# Mutations of a minibinder against a DUF2914 domain

Target, a DUF2914 domain-containing protein from Geobacteraceae: MAVTTKIVKGNPIDSVRRISSSSVKALFCFTRLSKDGEDEAAIKHVWYKNDHVVAEYDLPVKGTRWRTYSRKLIEKGANGDWRVEALDEDGNILKSVNFRIN

Starting minibinder, 94 residues: GLSGLSSAELAARHARIQEEMQAVVRELKRRLRLSREQRKELNYRIRMATQSPEARRALEAKMAALRGAAREEGDREARGLVEELERLYRELIA

This is the structural model for those sequences.
């Protein structure tokens, strides 16, 4: 799981730990998943700024090896401590990533 | 609360404790026969508890219901798990 400035051919090109809000118009949270079985499932990305929820994205998982991402627009005044969590269908936190926008 | 921590450190601490609370809920499901919808609701309330005082009160109400269910079942292990959940909650909001 990574926050990245760009997705190219379904893959993140970098892994952001700290970035200026003036450097980008959007950030992407990439998640690679493995699951058992062929049934369609879903995950949710929850984006937090300074520990408050600012966006949620429902993302289908359509294979046993799946890559997906959510996109968050980065507007002026977005500076702060950010986190994205990936949740399973039962709302369990699977993974999280923290980063800073300056 | 923990007045010496940065906002990033507090957020990481909250996330760690919330994950531990969700692990306790997973252990409780068999003991109290929690439906999938009940587990989803508990996991949601745990995740949202740091967002507002109203969200905290909603989780407290759910934990009180779990304590009642554990007492009705007479399940000592379920009672211990609810006590652990309550301890983690107090740590979360400290």
């Amino acid at each position: 799981m990574a926050v990245t400035t760009k997705i190219v051919k379904g893959n993140p090109i970098d892994s952001v730990r700290r970035i200026s809000s003036s450097s980008v118009k959007a950030l992407f949270c990439f998640t690679r998943l493995s699951k058992d079985g062929e049934d369609e499932a879903a995950i949710k990305h929850v984006w937090y700024k300074n520990d408050h929820v600012v966006a949620e994205y429902d993302l289908p998982v359509k294979g046993t090896r799946w890559r997906t991402y959510s996109r968050k627009l980065i507007e002026k005044g977005a500076n702060g401590d950010w986190r994205v969590e990936a949740l399973d269908e039962d709302g369990n936190i699977l993974k999280s990533v923290n980063f800073r926008i300056n | 609360g923990l007045s010496g921590l940065s906002s990033a450190e507090l957020a990481a601490r909250h996330a760690r404790i919330q994950e531990e609370m969700q692990a306790v809920v997973r252990e409780l499901k068999r003991r109290l026969r929690l439906s999938r919808e009940q587990r989803k609701e508990l996991n949601y309330r745990i995740r949202m508890a740091t967002q507002s005082p109203e969200a905290r009160r909603a989780l407290e109400a759910k934990m009180a219901a779990l304590r009642g269910a554990a007492r009705e079942e007479g399940d000592r292990e379920a009672r211990g798990l609810v006590e652990e959940l309550e301890r983690l909650y107090r740590e979360l909001i400290a």

The site on the target comprised the strand residues Tyr48, Arg83, Glu85, Leu87, Leu94 to Ser96 and Asn98, and the loop residues Arg17, Asp51 and Glu89 to Ile93. The binder faced it with its first two helices. All structures and binding outcomes here were computed, and none came from an experiment.

## Design 1: Arg39 to Lys and Gln51 to Leu

The variant with Arg39 to Lys and Gln51 to Leu, built from the starting design, was predicted to be the weaker binder. On the binder's second helix, Arg39 had formed a salt bridge with target Asp90, and Gln51 had hydrogen-bonded to the backbone of target Asp51 and Val53. The variant could not be placed reliably, and the cost could not be assigned to either mutation.

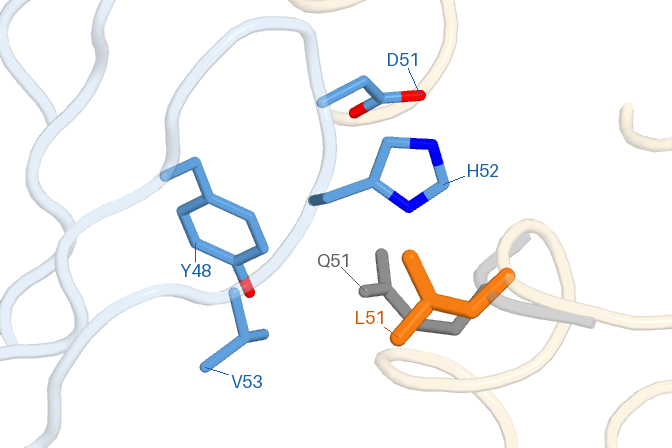
Gln51 to Leu near target Tyr48, Asp51, His52 and Val53, with the variant laid onto the earlier pose, the old side chain gray, the new one orange and target residues blue. In every panel, a dashed line is a polar contact in that particular model; a bond that most other predictions lack is treated as absent in the text.

## Design 2: Ala15 to Leu

Ala15 to Leu was a large predicted improvement on the running best. On the first helix, alanine had only grazed target Arg83 and Glu85. Leucine rested against target Ile93, and binder Met48 gained contact with target Val53. The larger nonpolar side chain probably covered hydrophobic surface that alanine could not reach. This design became the running best.

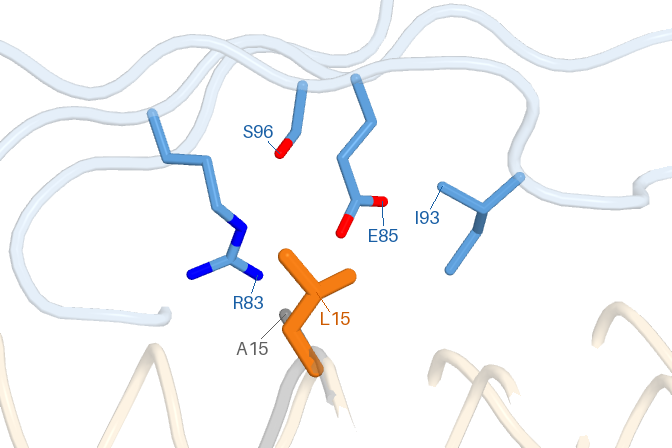
Ala15 to Leu with target Arg83, Glu85, Ile93 and Ser96.

## Design 3: Arg47 to Gln

With Arg47 to Gln, modelled engagement of the target waned sharply. This second-helix arginine had paired with target Glu56 while lying against target Leu87 and Ile93. Glutamine is shorter and uncharged, which may explain why no dependable binding arrangement emerged.

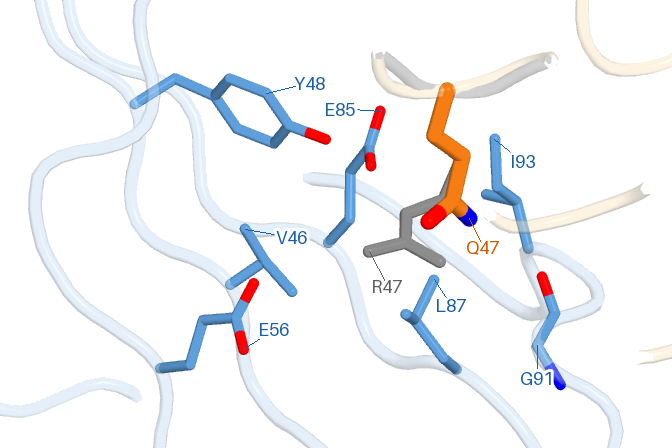
Arg47 to Gln, laid onto the earlier pose, with target residues including Glu56, Glu85, Leu87 and Ile93.

## Design 4: Glu19 to Asn

The Glu19 to Asn variant was about equal to the running best in predicted binding. The first-helix glutamate had leaned on target Ile93, which the shorter asparagine only brushed. Binder Gln18 picked up contact with that isoleucine, and binder Leu15 with target Ser96, perhaps offsetting the loss. The mutation was not kept.

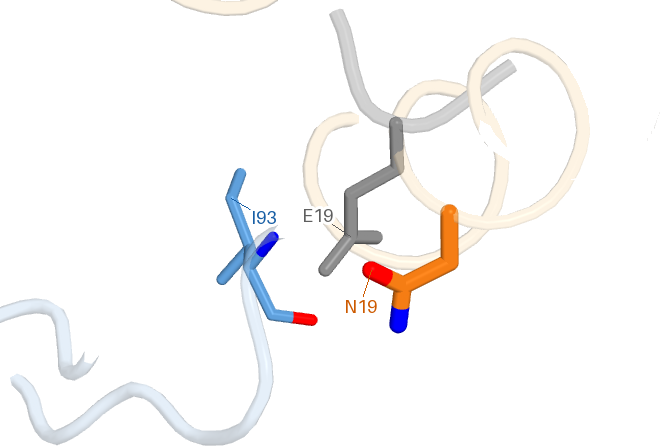
Glu19 to Asn beside target Ile93.

## Design 5: Arg26 to Tyr

Built from the running best, the Arg26 to Tyr variant came out as the weaker binder in the prediction. Arginine had reached from the first helix to hydrogen-bond with target Asn92, whereas tyrosine made no lasting contact. The stiff ring probably could not bring its hydroxyl to where the flexible arginine had donated the bond.

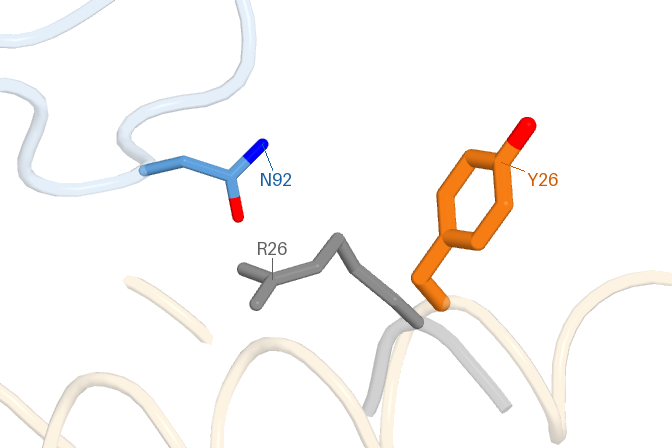
Arg26 to Tyr beside target Asn92.

## Design 6: Ala11 to Gln

Ala11 to Gln brought essentially no predicted change from the running best. Alanine, early in the first helix, had skimmed target Asp51 and Arg83, and glutamine formed a hydrogen bond to that arginine. An exposed hydrogen bond often gains little because it replaces bonds to water, which may have applied here. Alanine stayed.

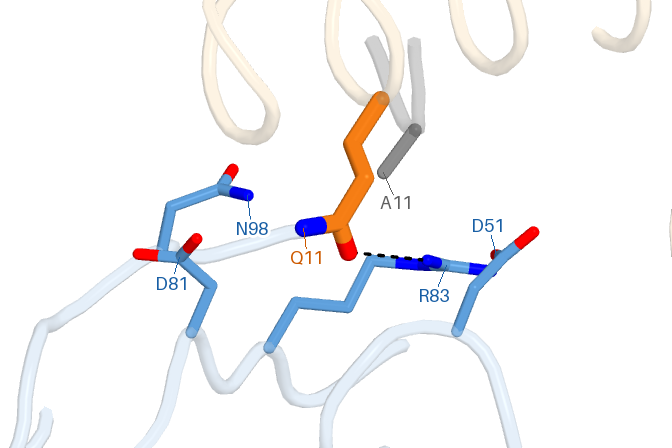
Ala11 to Gln with target Asp51, Asp81, Arg83 and Asn98.

## Design 7: Leu15 to Phe

Computed engagement fell steeply with Leu15 to Phe. Leucine had sat against target Ile93, but the phenylalanine variant had no trustworthy position on the target. Together with the earlier alanine, this suggested a space that suited a medium-sized aliphatic group better than a small one or a rigid ring.

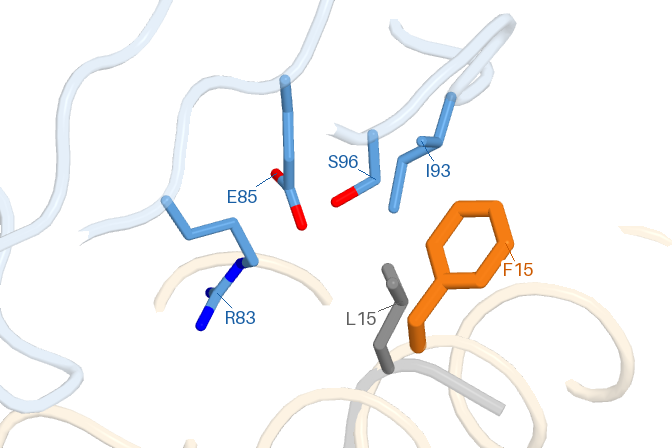
Leu15 to Phe with target Arg83, Glu85, Ile93 and Ser96.

## Design 8: Gln51 to Val

The Gln51 to Val variant was predicted to bind more strongly than the running best. The binder's glutamine had hydrogen-bonded to target His52 and the backbone of target Asp51 and Val53, while valine simply nestled against Asp51.

Other contacts shifted too. Binder Arg47 gained a salt bridge with target Glu85 and a hydrogen bond to the backbone of target Gly91, and binder Leu15 reached target Ser96. Binder Ser7 lost its bond to target Asp81, and binder Met48 left target Val53. The compact valine may have let the helices settle more favorably. This design became the running best.

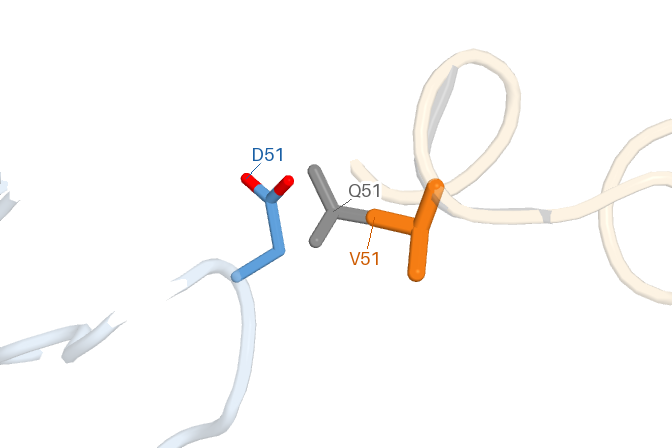
Gln51 to Val beside target Asp51, with the old binder laid onto the new pose.

## Design 9: Ala11 to Gly

The Ala11 to Gly variant of the running best was modelled as the weaker binder. Alanine now had only a glancing contact with target Asn98, and glycine had no persistent one. Since glutamine had been tolerated here, glycine's tendency to loosen a helix was a plausible cause.

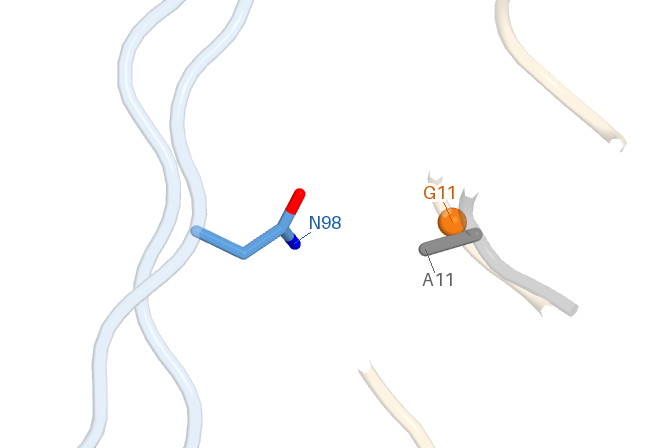
Ala11 to Gly near target Asn98.

## Design 10: Gln38 to Arg

Gln38 to Arg was a large predicted regression from the running best. This second-helix glutamine had made no sustained contact with the target, yet the variant's placement became uncertain. The contacts did not explain the result.

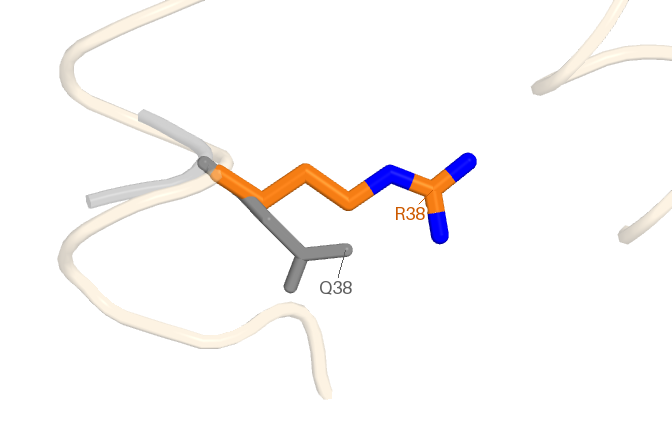
Gln38 to Arg, with no target residue close enough to be drawn.

## Design 11: Met48 to Arg

Predicted engagement by the Met48 to Arg variant dropped markedly. On the second helix, both side chains made only slight contact with target Tyr48 and Asp51. Farther away, binder Gln22 gained contact with target Ile93 but lost its bond to the backbone of target Gly91. Binder Arg26 also let go of target Asn92, and binder Arg36 of target Glu89. The cost seemed to lie in this looser hold on the target's loop.

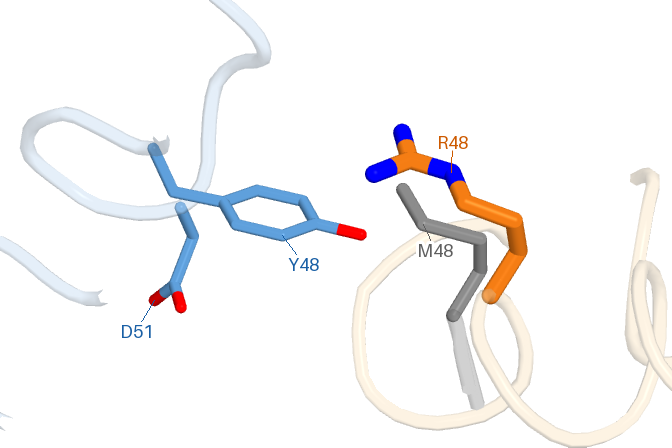
Met48 to Arg with target Tyr48 and Asp51.

## Design 12: Asn43 to Ala

The Asn43 to Ala variant was expected to bind far more weakly than the running best. From the second helix, asparagine had lain against target Gly91 and hydrogen-bonded to target Asn92 and the backbone of target Asp90. Alanine touched Gly91 and Asn92 but could make neither bond. The links from binder Gln22, Arg26 and Arg36 to target Gly91, Asn92 and Glu89 also broke, suggesting that the amide helped align the binder with the whole loop.

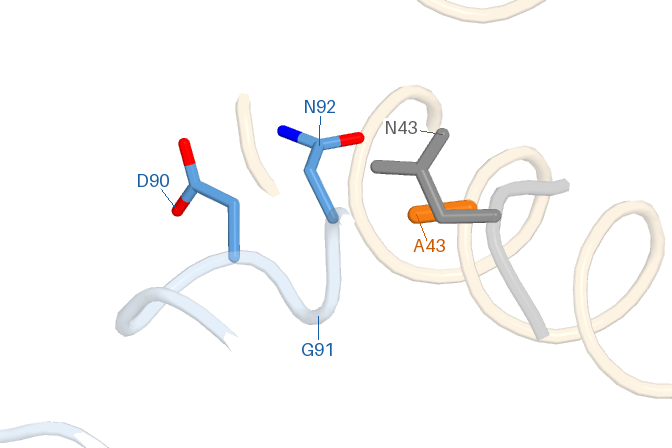
Asn43 to Ala with target Asp90, Gly91 and Asn92.

## Design 13: Asn43 to Asp

The Asn43 to Asp variant, also made from the running best, was much the weaker binder by prediction. The asparagine's bonds to target Asp90 and Asn92 gave way to no well-defined complex. Aspartate has nearly the same shape, but it cannot donate a hydrogen bond to a backbone carbonyl and would put negative charge beside an acidic loop. Either could have contributed.

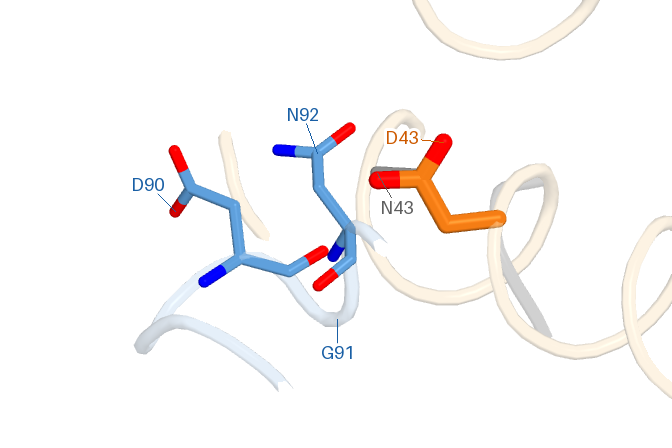
Asn43 to Asp, laid onto the earlier pose, with target Asp90, Gly91 and Asn92.

## Design 14: Arg47 to Asp

Arg47 to Asp marked a severe computed regression from the running best. Arginine had paired with target Glu85, bonded to the backbone of target Gly91, and covered target Leu87 and Ile93. The aspartate variant could not be positioned with confidence. As with glutamine, reach and positive charge were gone, and Glu85 may also have repelled the new acid.

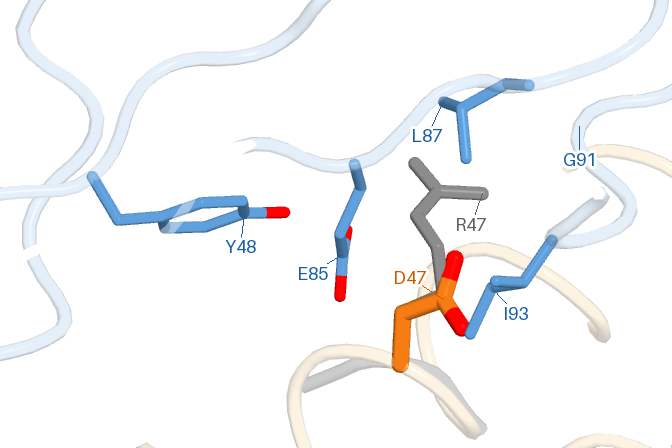
Arg47 to Asp, laid onto the earlier pose, with target Tyr48, Glu85, Leu87, Gly91 and Ile93.

## Design 15: Lys40 to His

With Lys40 to His, modelled engagement weakened greatly. Both side chains lay against target Asp90 from the second helix, but binder Gln22, Arg26 and Arg36 again lost their links to target Gly91, Asn92 and Glu89. A shorter, mostly neutral ring probably suited this acidic loop less well than a flexible, positive lysine.

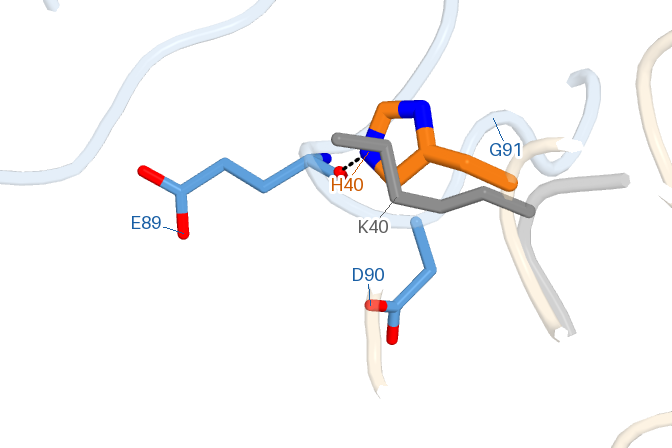
Lys40 to His with target Glu89, Asp90 and Gly91.

## Design 16: Glu19 to Gln and Met48 to Arg

The variant combining Glu19 to Gln and Met48 to Arg was a stronger predicted binder than the running best. Glu19 had only brushed target Ile93 and Leu94, whereas glutamine hydrogen-bonded to the backbone of both. Its amide can donate as well as accept a bond, and reaches farther than that of asparagine. Binder Arg48 replaced methionine's faint contacts with a bond to the backbone of target Asp51, despite lying near the like-charged target Arg83.

Met48 to Arg alone had fared badly, so Gln19 evidently made the difference in that background. Gln19 was never tried alone, which left it open whether Arg48 helped. Both mutations were carried into the new running best.

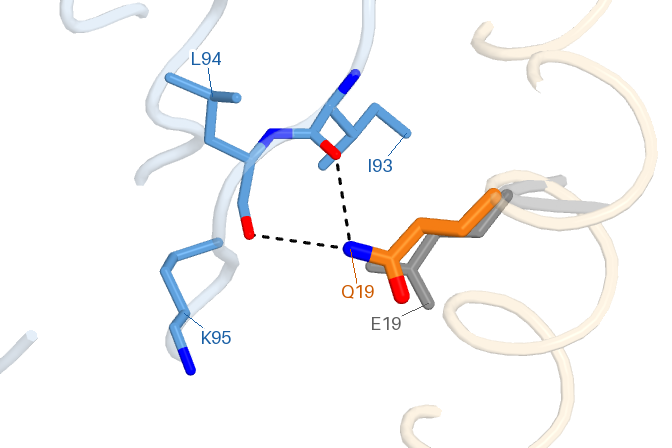
Glu19 to Gln with target Ile93, Leu94 and Lys95.

## Design 17: Gln19 to Val and Asn43 to Ser

Gln19 to Val and Asn43 to Ser were introduced together, and the variant was predicted to be by far the weaker binder. No convincing complex was obtained. Valine could not repeat Gln19's bonds to the backbone of target Ile93 and Leu94, and serine was probably too short to bridge target Asp90 and Asn92. Either mutation might have been enough.

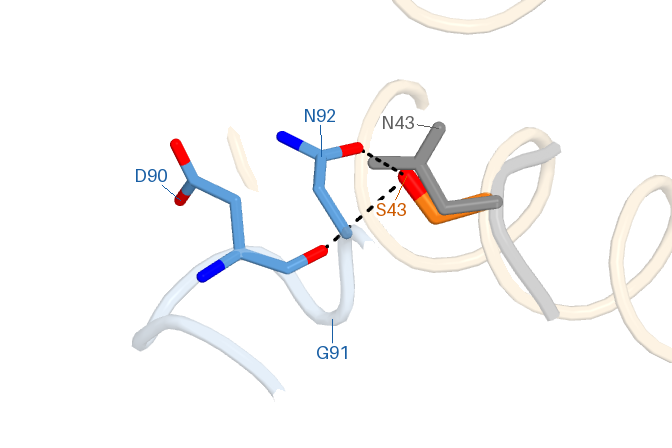
Asn43 to Ser with target Asp90, Gly91 and Asn92.

## Design 18: Gln18 to Met

Gln18 to Met left predicted binding about level with the running best. Both residues rested on target Ile93 from the first helix, so the contact apparently did not depend on a polar tip. Glutamine was retained.

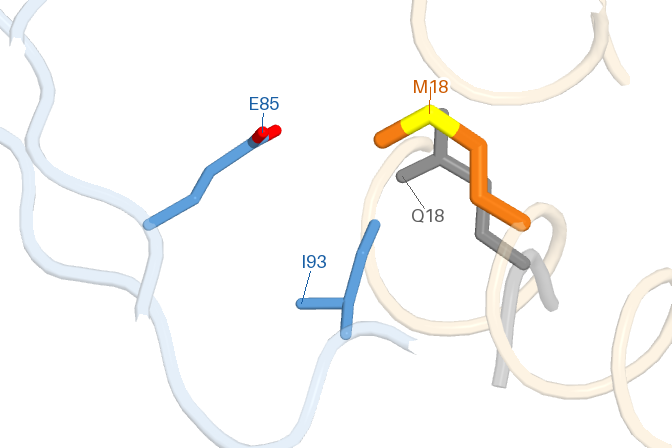
Gln18 to Met with target Glu85 and Ile93.

## Design 19: Gln18 to Met and Gln22 to Glu

With Gln18 to Met and Gln22 to Glu, computed engagement waned drastically. The variant had no reliable arrangement on the target. Met18 alone had been tolerated against target Ile93, which pointed to Glu22. On the first helix, Gln22 had touched target Asn92 and hydrogen-bonded to the backbone of target Gly91 and Ile93. Glutamate probably suffered from losing the amide donor and bringing negative charge toward the acidic loop.

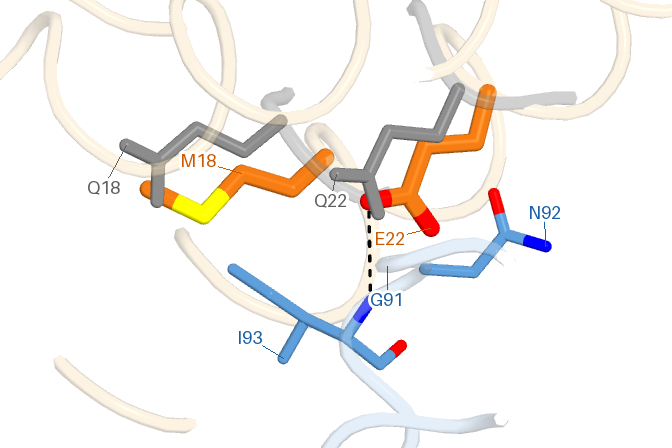
Gln22 to Glu and Gln18 to Met with target Gly91, Asn92 and Ile93.

## The overall best design

Design 16 was the overall best, carrying Ala15 to Leu, Glu19 to Gln, Met48 to Arg and Gln51 to Val. Its interface was modelled with confidence, and it was predicted to bind far better than the starting design.

Final sequence: GLSGLSSAELAARHLRIQQEMQAVVRELKRRLRLSREQRKELNYRIRRATVSPEARRALEAKMAALRGAAREEGDREARGLVEELERLYRELIA

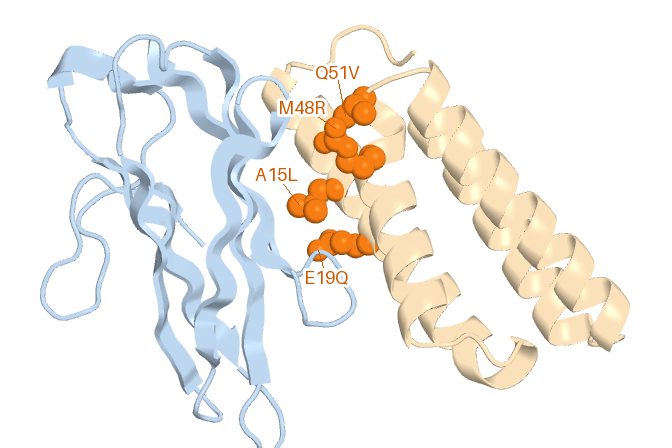
The whole final complex, with the target pale blue, the binder pale orange and side chains that differ from the start as orange spheres.

## What this target wants from a binder

The predictions favored a close hold on target Glu89 to Leu94. Binder Gln19, Gln22 and Asn43 supplied neutral amides that bonded to its backbone, and binder Arg26 bonded to target Asn92. Positive side chains at binder positions 36, 39 and 40 faced the loop's acids. Binder Arg47 combined a charged tip for target Glu85 with a long stem over Leu87 and Ile93.

They also favored a medium-sized aliphatic residue, leucine, at binder position 15 against target Ile93, and a compact valine at binder position 51. Position 18 accepted glutamine or methionine, and position 11 alanine or glutamine. Arg48 was favored only in the company of Gln19.

The predictions argued against acids at binder positions 22, 43 and 47, shorter side chains at 43 and 47, and rings at 15, 26 and 40. Glycine at 11 and arginine at 38 were also disfavored, although those positions had little or no contact with the target.